Designing a minibinder against an NlpE-like protein from Gillisia

How can a small helical protein grip a surface where greasy side chains sit among negative charges? That is the problem posed by this site on the NlpE-like protein from Gillisia, which spans a helix, several strands and loops. Covering nonpolar groups generally favors binding, but polar groups that lose their water in the process need new partners.

The target sequence, which may be one domain of the protein, is: MKIKLLFLCSLFFMASFCERNELPKNKNSLENETYVFLYFKSEKECLDAQPSDFFINCHSEISFLENGIAEIILTDIIWRGEYSIVKKNILVTFDDNIELPEETLVFQIINSNQIKRLDDNTIWNKMTGDSIWD

The starting binder, 94 residues long, is: GLSREEKRIFLKLFYRIVREMRDMGVSGRKPSEAFREYKDRLLSAESDEEYVEVWREFLEEYVKPFFESEELFEEFFERLKEPLREAYRALKAQ

Modelled complex:
């Protein structure tokens, strides 16, 4: 009984320790952030480019969500994928994204506010408020 | 044609729609190309209630099909109502 009780307390402590040490798997500086690539140098230029009876995009965006989920909007379609971080690279894999020639995009983390899409060298900026132009 | 501010208001709404879908875990398509079918009704609305109703019809036709249930679409649309009313007031201030 004493040995079983000590072993049970040890297992209980280990289980509690494991649960406390199981941080959210995907909690990181990207989680719940959106990064944008602007097609125009300014809001004015994008608005001036708009057709009279439909709308074209001013930007693309990628959002990094909880649980390693990423969502990208290159044009009009939401593409859902998974991401992981290896050193300073963000590997994003999409199962069925027909807008991309490959299933995987790689972004390089440049600094706290910028990531670089490696296949086309575009710089994507962290969205810090309600406006993509700030 | 639309003024620059009117264009900005609609563009913000279309991106807001997609972001709300994403936040609810719904994949779909931004309906900005279908705007031409609803443009005249949206611009001629005489109250924020009418404006919201026209937007409901628009989103029911082009966005609701991406939702797994009518209940989920209703939750999505409820999140948009006040943004839509704010946009209507901004459009009428033009």
């Amino acid at each position: 009984m004493k040995i079983k009780l000590l072993f049970l307390c040890s297992l209980f402590f280990m289980a509690s320790f494991c649960e406390r040490n199981e941080l959210p798997k995907n909690k990181n500086s990207l989680e719940n952030e959106t990064y944008v690539f602007l097609y125009f140098k300014s809001e004015k230029e994008c608005l001036d480019a708009q057709p009279s009876d439909f709308f074209i995009n001013c930007h693309s965006e990628i959002s990094f969500l909880e649980n390693g989920i990423a969502e990208i909007i290159l044009t009009d379609i939401i593409w859902r994928g998974e991401y992981s971080i290896v050193k300073k690279n963000i590997l994003v894999t999409f199962d069925d994204n027909i807008e991309l020639p490959e299933e995987t995009l790689v972004f390089q983390i440049i600094n706290s506010n910028q990531i670089k899409r490696l296949d086309d060298n575009t710089i994507w900026n962290k969205m810090t408020g309600d406006s993509i132009w700030d | 044609g639309l003024s620059r501010e009117e264009k900005r208001i609609f563009l913000k709404l279309f991106y807001r729609i997609v972001r709300e879908m994403r936040d609810m875990g719904v994949s779909g398509r931004k309906p900005s190309e279908a705007f031409r079918e609803y443009k005249d009704r949206l611009l001629s609305a005489e109250s924020d209630e009418e404006y919201v109703e026209v937007w409901r019809e628009f989103l029911e036709e082009y966005v609701k099909p991406f939702f797994e249930s009518e209940e989920l679409f209703e939750e999505f649309f409820e999140r948009l109502k006040e943004p839509l009313r704010e946009a209507y007031r901004a459009l009428k201030a033009q």

Every structure and outcome here reflects a computed view of the interface, with nothing measured in a lab. Each trial edits the working design, meaning the best so far, and is judged against it.

Is G28Y affinity-enhancing, affinity-reducing or affinity-neutral? It is predicted to be about neutral, so the working design stays as it is. Gly28, in the binder loop between helices 1 and 2, makes a backbone hydrogen bond with the target's Ile78. Tyrosine loses that bond and only grazes the target's Asp76, Ile77 and Ile78. Elsewhere, the binder's Tyr15 gains a hydrogen bond to the target's Glu61, so gains and losses may cancel.

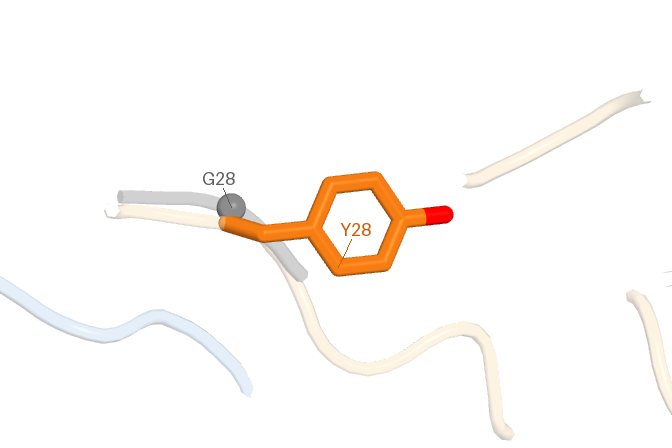
The G28Y site, with the old residue gray and the new one orange; target residues, blue in close-ups, are too distant to be drawn here. Dashes in these pictures mark polar contacts in a single prediction; the description keeps to bonds found in a majority of the models.

After S32T, does the binder hold the target more or less avidly? More avidly, the prediction suggests, and the edit is carried forward. In binder helix 2, Ser32 only brushes the target's Phe54, Phe55 and Asp76. Threonine rests against Phe55 and hydrogen-bonds to its backbone. It keeps the hydroxyl and adds a methyl group, which probably helps seat the side chain against this target loop.

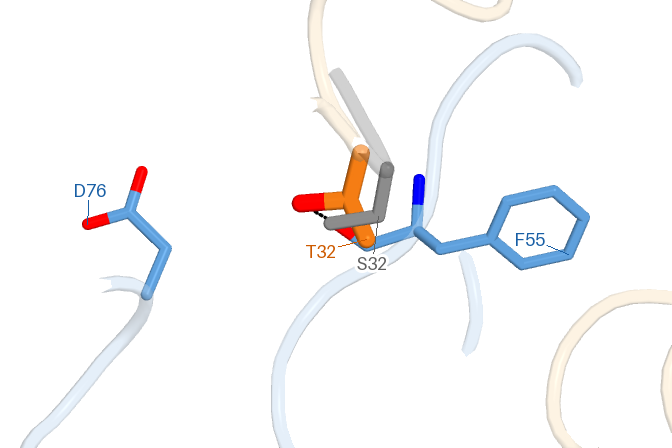
S32T beside the target's Phe55 and Asp76.

Does R8L make the binder stick better? No, predicted binding is far worse, and the edit is dropped. Arg8, in binder helix 1, lies against the target's Glu43 and Leu47 and forms a salt bridge with the glutamate. With leucine, the binder cannot be placed reliably on the target. Losing the charge pair is a plausible cause, since leucine offers only nonpolar contact.

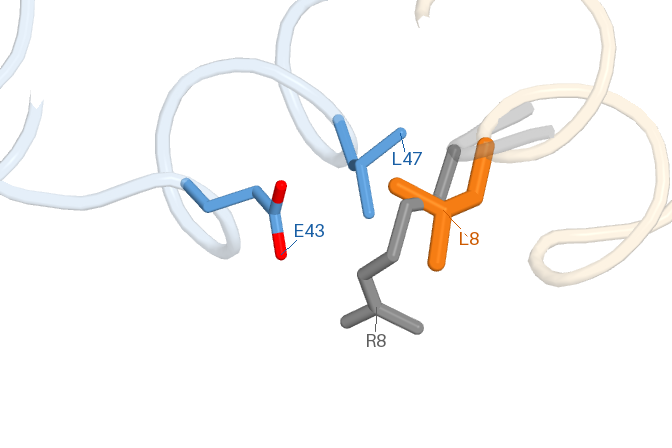
R8L with the target's Glu43 and Leu47.

Do V18L and E33F together enhance affinity, reduce it or leave it alone? They enhance predicted affinity, and both join the working design. In binder helix 1, Val18 touches the target's Ile73 and Ile78, while the longer leucine also reaches Asp76 and Ile77. In helix 2, position 33 only skims the target's Phe54 before and after, though the edit removes a negative charge near an acidic surface. Fuller packing and less repulsion could both help, and this trial cannot separate them.

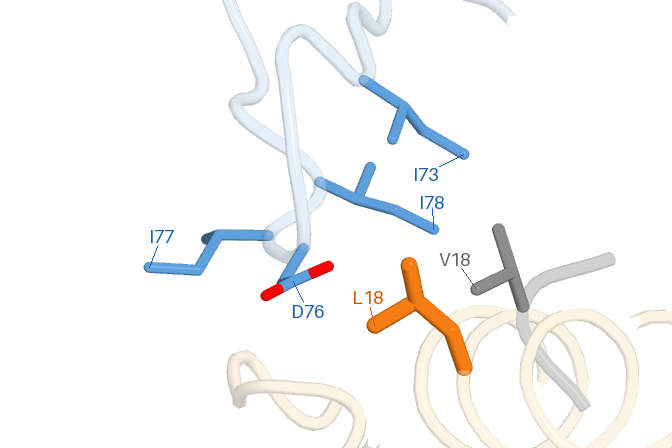
V18L among the target's Ile73, Asp76, Ile77 and Ile78.

With R8F, is binding more or less avid? Far less avid, by prediction, so arginine stays. The binder's Arg8 pairs with the target's Glu43 and leans on Leu47, whereas the phenylalanine variant has no dependable bound arrangement. A large ring apparently cannot stand in for a flexible side chain with a positive tip.

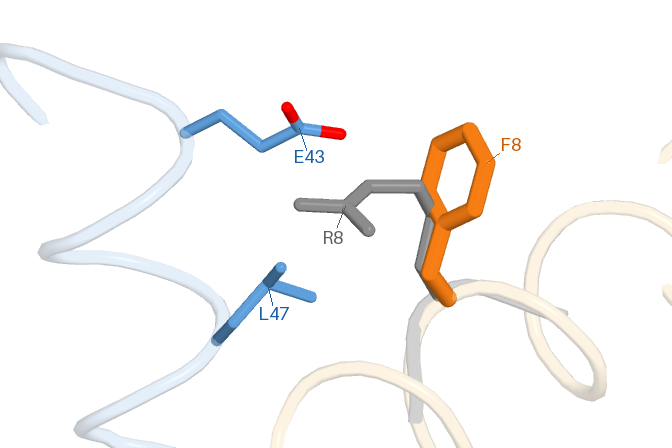
R8F, laid onto the earlier design's pose, with the target's Glu43 and Leu47.

Would Y15K help the binder stick? No, it weakens modelled binding and is set aside. Tyr15, in binder helix 1, hydrogen-bonds to the target's Asn57 and His59 and lies against the histidine. Lysine exchanges all this for a salt bridge with the target's Glu61. The new charge pair seems to be worth less than a ring that combines packing with hydrogen bonding.

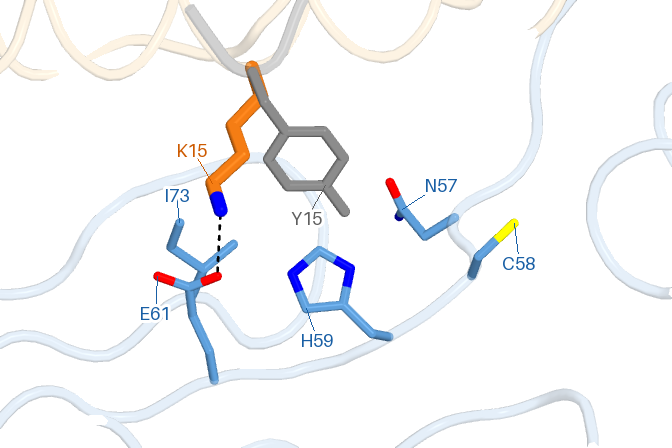
Y15K near the target's Asn57, His59 and Glu61.

How should F14I be classed: affinity-enhancing, affinity-reducing or neutral? It is predicted to reduce affinity sharply and is not kept. Phe14, in binder helix 1, sits against the target's Phe55, and with isoleucine no trustworthy complex emerges. Both side chains are hydrophobic, so the reach and flat face of the ring are probably what matter.

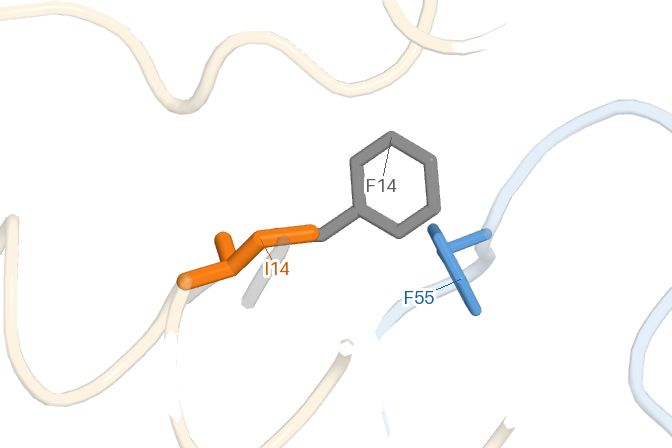
F14I next to the target's Phe55.

After I9L and Y15D, does the binder bind more or less avidly? Less avidly, as computed, and neither edit is retained. Binder position 9, in helix 1, has no lasting target contact with either side chain. Asp15 hardly reaches the target's His59 and gives up tyrosine's hydrogen bonds to it and to Asn57. A short acid on this acidic surface is the likelier culprit, although the edits are not tested apart.

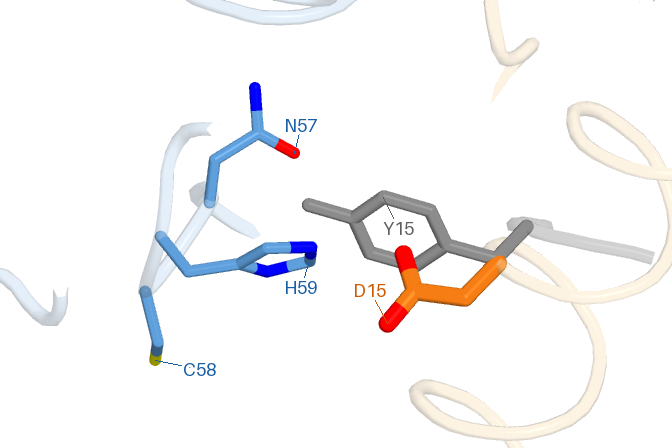
Y15D with the target's Asn57, Cys58 and His59.

Does K30V give the binder a better hold? Yes, predicted binding improves, and valine enters the working design. Lys30, in the binder loop, forms a hydrogen bond with the target's Asn57 and a salt bridge with Asp76. Valine keeps only the backbone hydrogen bond to Asp76, while the binder's Tyr15 picks up the target's Glu61 and Ile132. The local contacts do not explain the gain, though a beta-branched residue might steady an extended backbone.

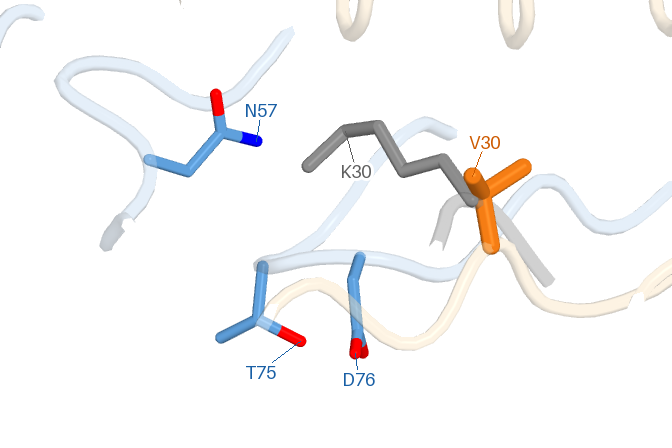
K30V beside the target's Asn57, Thr75 and Asp76.

Is the pair R36S and K39Y affinity-enhancing, affinity-reducing or affinity-neutral? Strongly affinity-reducing, in the prediction, so both are discarded. In binder helix 2, Arg36 holds the target's Asp53 through a salt bridge and a backbone hydrogen bond, but serine scarcely meets it. The binder's Lys39 bonds to the backbone of the target's Ser52, whereas tyrosine lies against Phe55. Losing polar attachments to this target loop probably hurts, with each edit's share unknown.

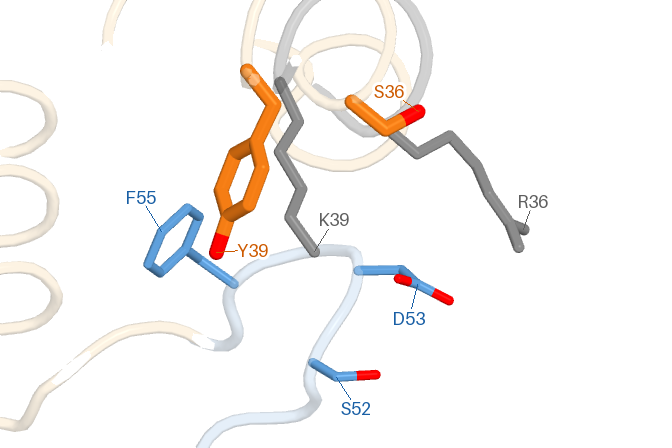
R36S and K39Y with the target's Ser52, Asp53 and Phe55.

Does T32I leave binding more or less avid? Much less avid, the modelling suggests, and threonine remains. The binder's Thr32 nestles against the target's Phe55 and hydrogen-bonds to its backbone, while the isoleucine variant finds no convincing placement. Isoleucine is also beta-branched but is larger and lacks the hydroxyl, so it may crowd the loop or leave a backbone group unpartnered.

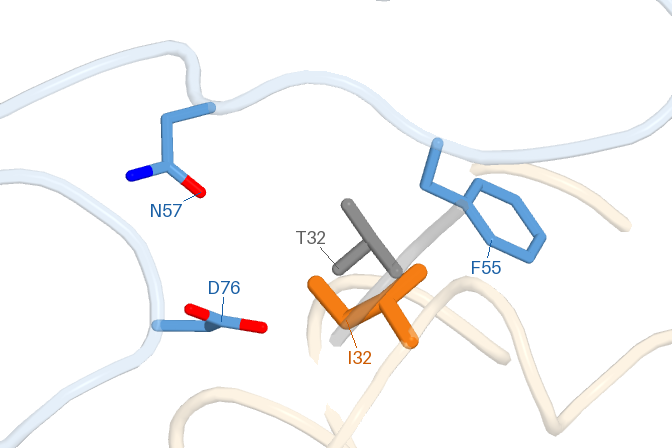
T32I near the target's Phe55, Asn57 and Asp76.

Do R4Q, R22P and F66Y together make the binder stick better? Yes, computed binding improves, and all three are carried forward. In binder helix 1, Gln4 replaces a salt bridge to the target's Asp48 with a hydrogen bond and removes a positive charge near the target's Lys44. Pro22 gives up arginine's polar links to the target's Glu61 and Ser63, keeps contact with Glu71 and Ile78, and adds Arg80. In binder helix 3, Tyr66 reaches the target's Ile98, where phenylalanine has no steady contact. Less repulsion and broader packing may both contribute, but no edit can be credited alone, particularly as proline often strains a helix.

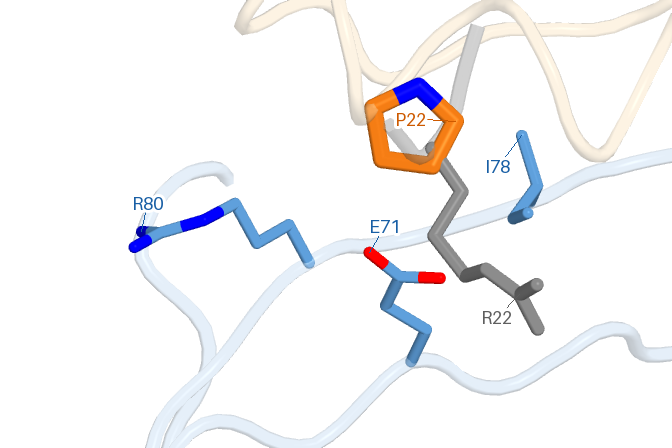
R22P, with the old binder laid onto the new pose, by the target's Glu71, Ile78 and Arg80.

Taken together, do K7G, Y15Q and K39Y raise affinity, lower it or leave it unchanged? They lower predicted affinity greatly, and none is kept. The binder's Lys7 and Lys39 hydrogen-bond to the target backbone at Leu47 and Ser52 respectively, and its Tyr15 bonds to the target's Asn57, Cys58 and His59. The variant's placement is too uncertain to read contacts from. Those bonds may be lost together, and glycine could also loosen helix 1.

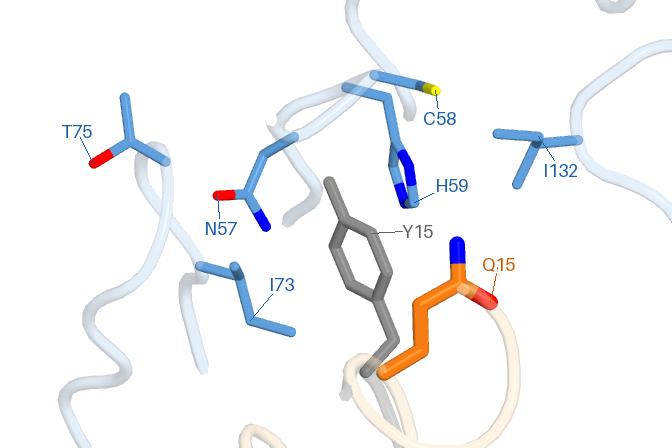
Y15Q, laid onto the earlier design's pose, near the target's Asn57, Cys58, His59 and Ile73.

After K7M, is the target bound more or less avidly? Less avidly, according to the prediction, so lysine stays. Methionine preserves the packing of the binder's Lys7 against the target's Leu47, Gln50 and Phe55, but cannot donate its hydrogen bond to the Leu47 backbone. Lysine thus appears useful for its amino tip as well as its greasy stem.

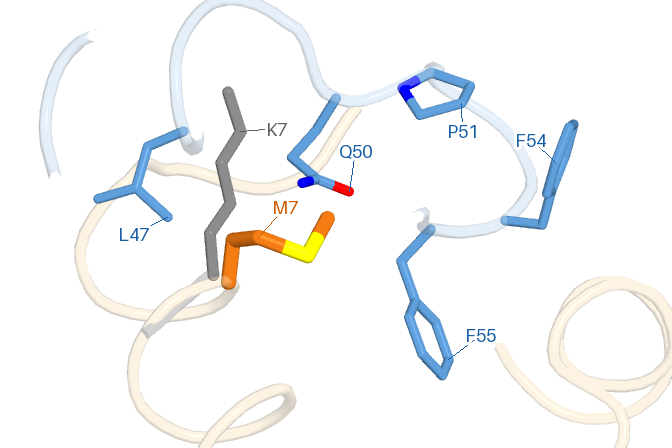
K7M among the target's Leu47, Gln50 and Phe55.

Can L11V improve the binder's grip? No, modelled binding worsens, and the edit is left behind. Leu11, in binder helix 1, touches the target's Gln50 and Phe55, while valine reaches only Gln50. The shorter side chain probably leaves the Phe55 ring less well covered, and valine is also less suited to a helix.

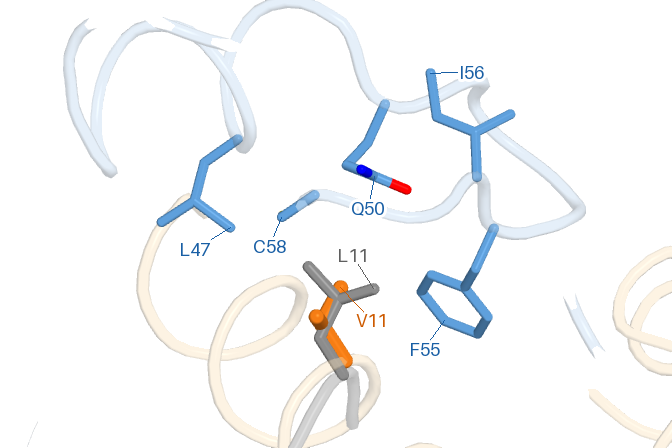
L11V with the target's Leu47, Gln50 and Phe55.

Which describes R8V: affinity-enhancing, affinity-reducing or affinity-neutral? Affinity-reducing, by a large predicted margin, and the working design is unchanged. Valine touches the target's Leu47 but loses the salt bridge from the binder's Arg8 to the target's Glu43. Leucine, phenylalanine and valine all fare badly here despite their different shapes, which points to arginine's charge and reach.

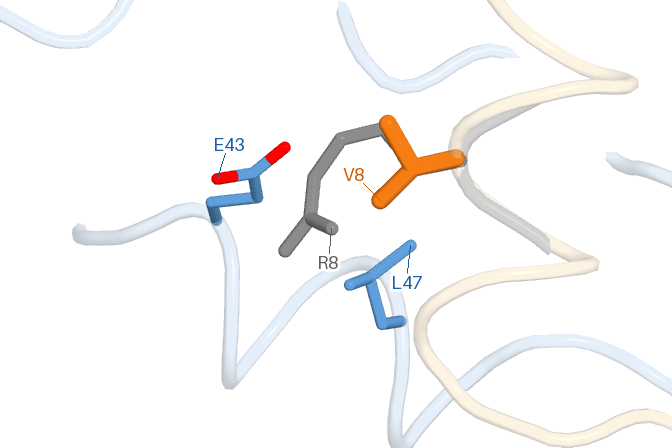
R8V beside the target's Glu43 and Leu47.

After the reversal T32S, is binding more or less avid? Less avid, as modelled, so the binder keeps Thr32. Serine now retains both the packing against the target's Phe55 and the hydrogen bond to its backbone. It loses threonine's hydrogen bond to the target's Asn57, while its own backbone bonds to Asp76. The result agrees with the earlier S32T trial and suggests that the methyl group helps orient the hydroxyl.

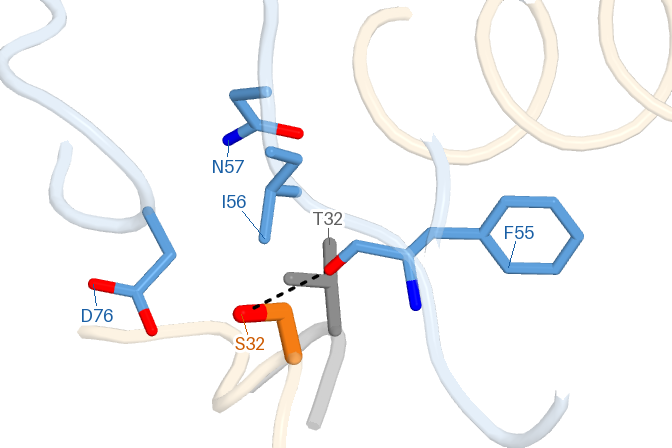
T32S with the target's Phe55, Ile56, Asn57 and Asp76.

Do L11W and G28M make the binder cling better? No, predicted binding is far poorer, and both are dropped. The binder's Leu11 fits against the target's Gln50 and Phe55, and its Gly28 pairs backbone to backbone with the target's Ile78. The variant yields no reliable complex. Tryptophan may be too bulky, or methionine may disturb the loop, though the near-neutral G28Y shows that a large side chain there need not be costly.

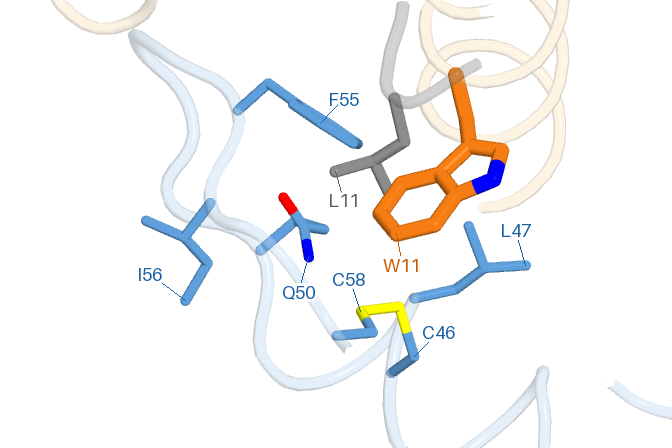
L11W near the target's Leu47, Gln50, Phe55 and Ile56.

As a set, are L18R, S27E and F33G affinity-enhancing, affinity-reducing or neutral? They are computed to be strongly affinity-reducing and are not adopted. The binder's Arg18 gains a hydrogen bond to the target's Asn57 but loses leucine's contact with Ile73 and Ile77. In the binder loop, Glu27 keeps serine's contacts with the target's Trp79 and Arg80, while in helix 2, Gly33 largely loses touch with the target's Phe54. A charge among isoleucines and a glycine in a helix are both plausible causes.

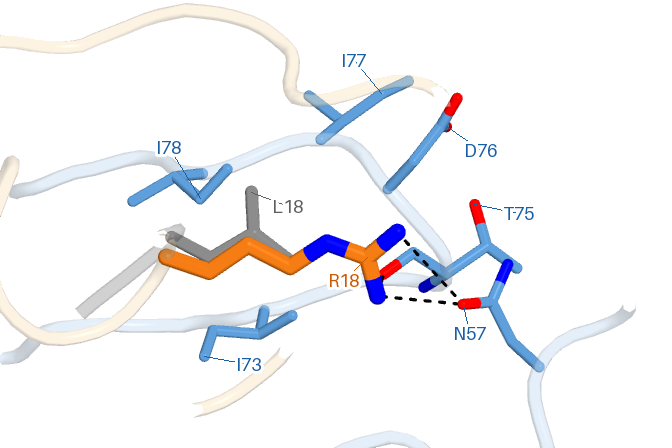
L18R among the target's Asn57, Ile73, Asp76, Ile77 and Ile78.

Which design is best overall? It carries R4Q, V18L, R22P, K30V, S32T, E33F and F66Y. It is predicted to bind far better than the starting design, and its interface is modelled with confidence.

Its sequence is: GLSQEEKRIFLKLFYRILREMPDMGVSGRVPTFAFREYKDRLLSAESDEEYVEVWREFLEEYVKPYFESEELFEEFFERLKEPLREAYRALKAQ

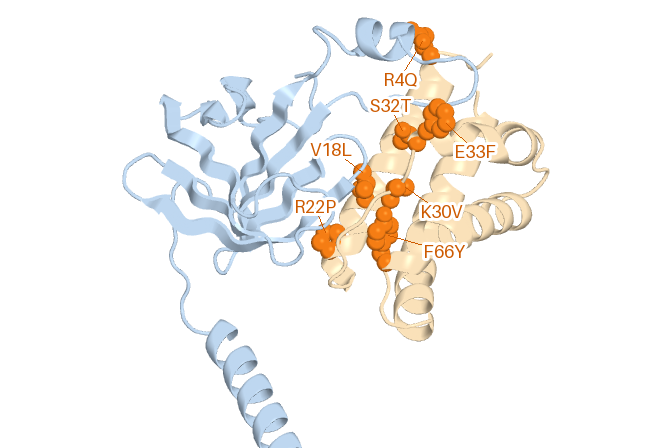
The whole final complex, with the target pale blue, the binder pale orange and the side chains that differ from the start as orange spheres.

What does this target want from a binder? The predictions favor a close nonpolar wrap around the target's Phe55, with an aromatic ring at binder position 14 and leucine at 11, alongside the binder's Phe10 and Phe35. They also favor polar groups around that wrap: the binder's Arg8 for the target's Glu43, Lys7 for the Leu47 backbone, Thr32 for the Phe55 backbone and Asn57, and Tyr15 for the stretch from Asn57 to His59.

Other preferences rest on combined edits and are less certain. These include the binder's Leu18 against the target's isoleucines, its Arg36 and Lys39 along the target's Ser52 and Asp53, and its Gln4, Pro22, Phe33 and Tyr66. The binder loop holds the target's Asp76 and Ile78 through backbone hydrogen bonds, with valine preferred to lysine at position 30.

The predictions disfavor nonpolar replacements for the binder's Arg8, Lys7 or Thr32, removing the rings at 14 and 15, and shortening Leu11. Nor do they reward every salt bridge to this acidic surface, since the design worsens when position 15 gains one and improves when position 30 gives one up.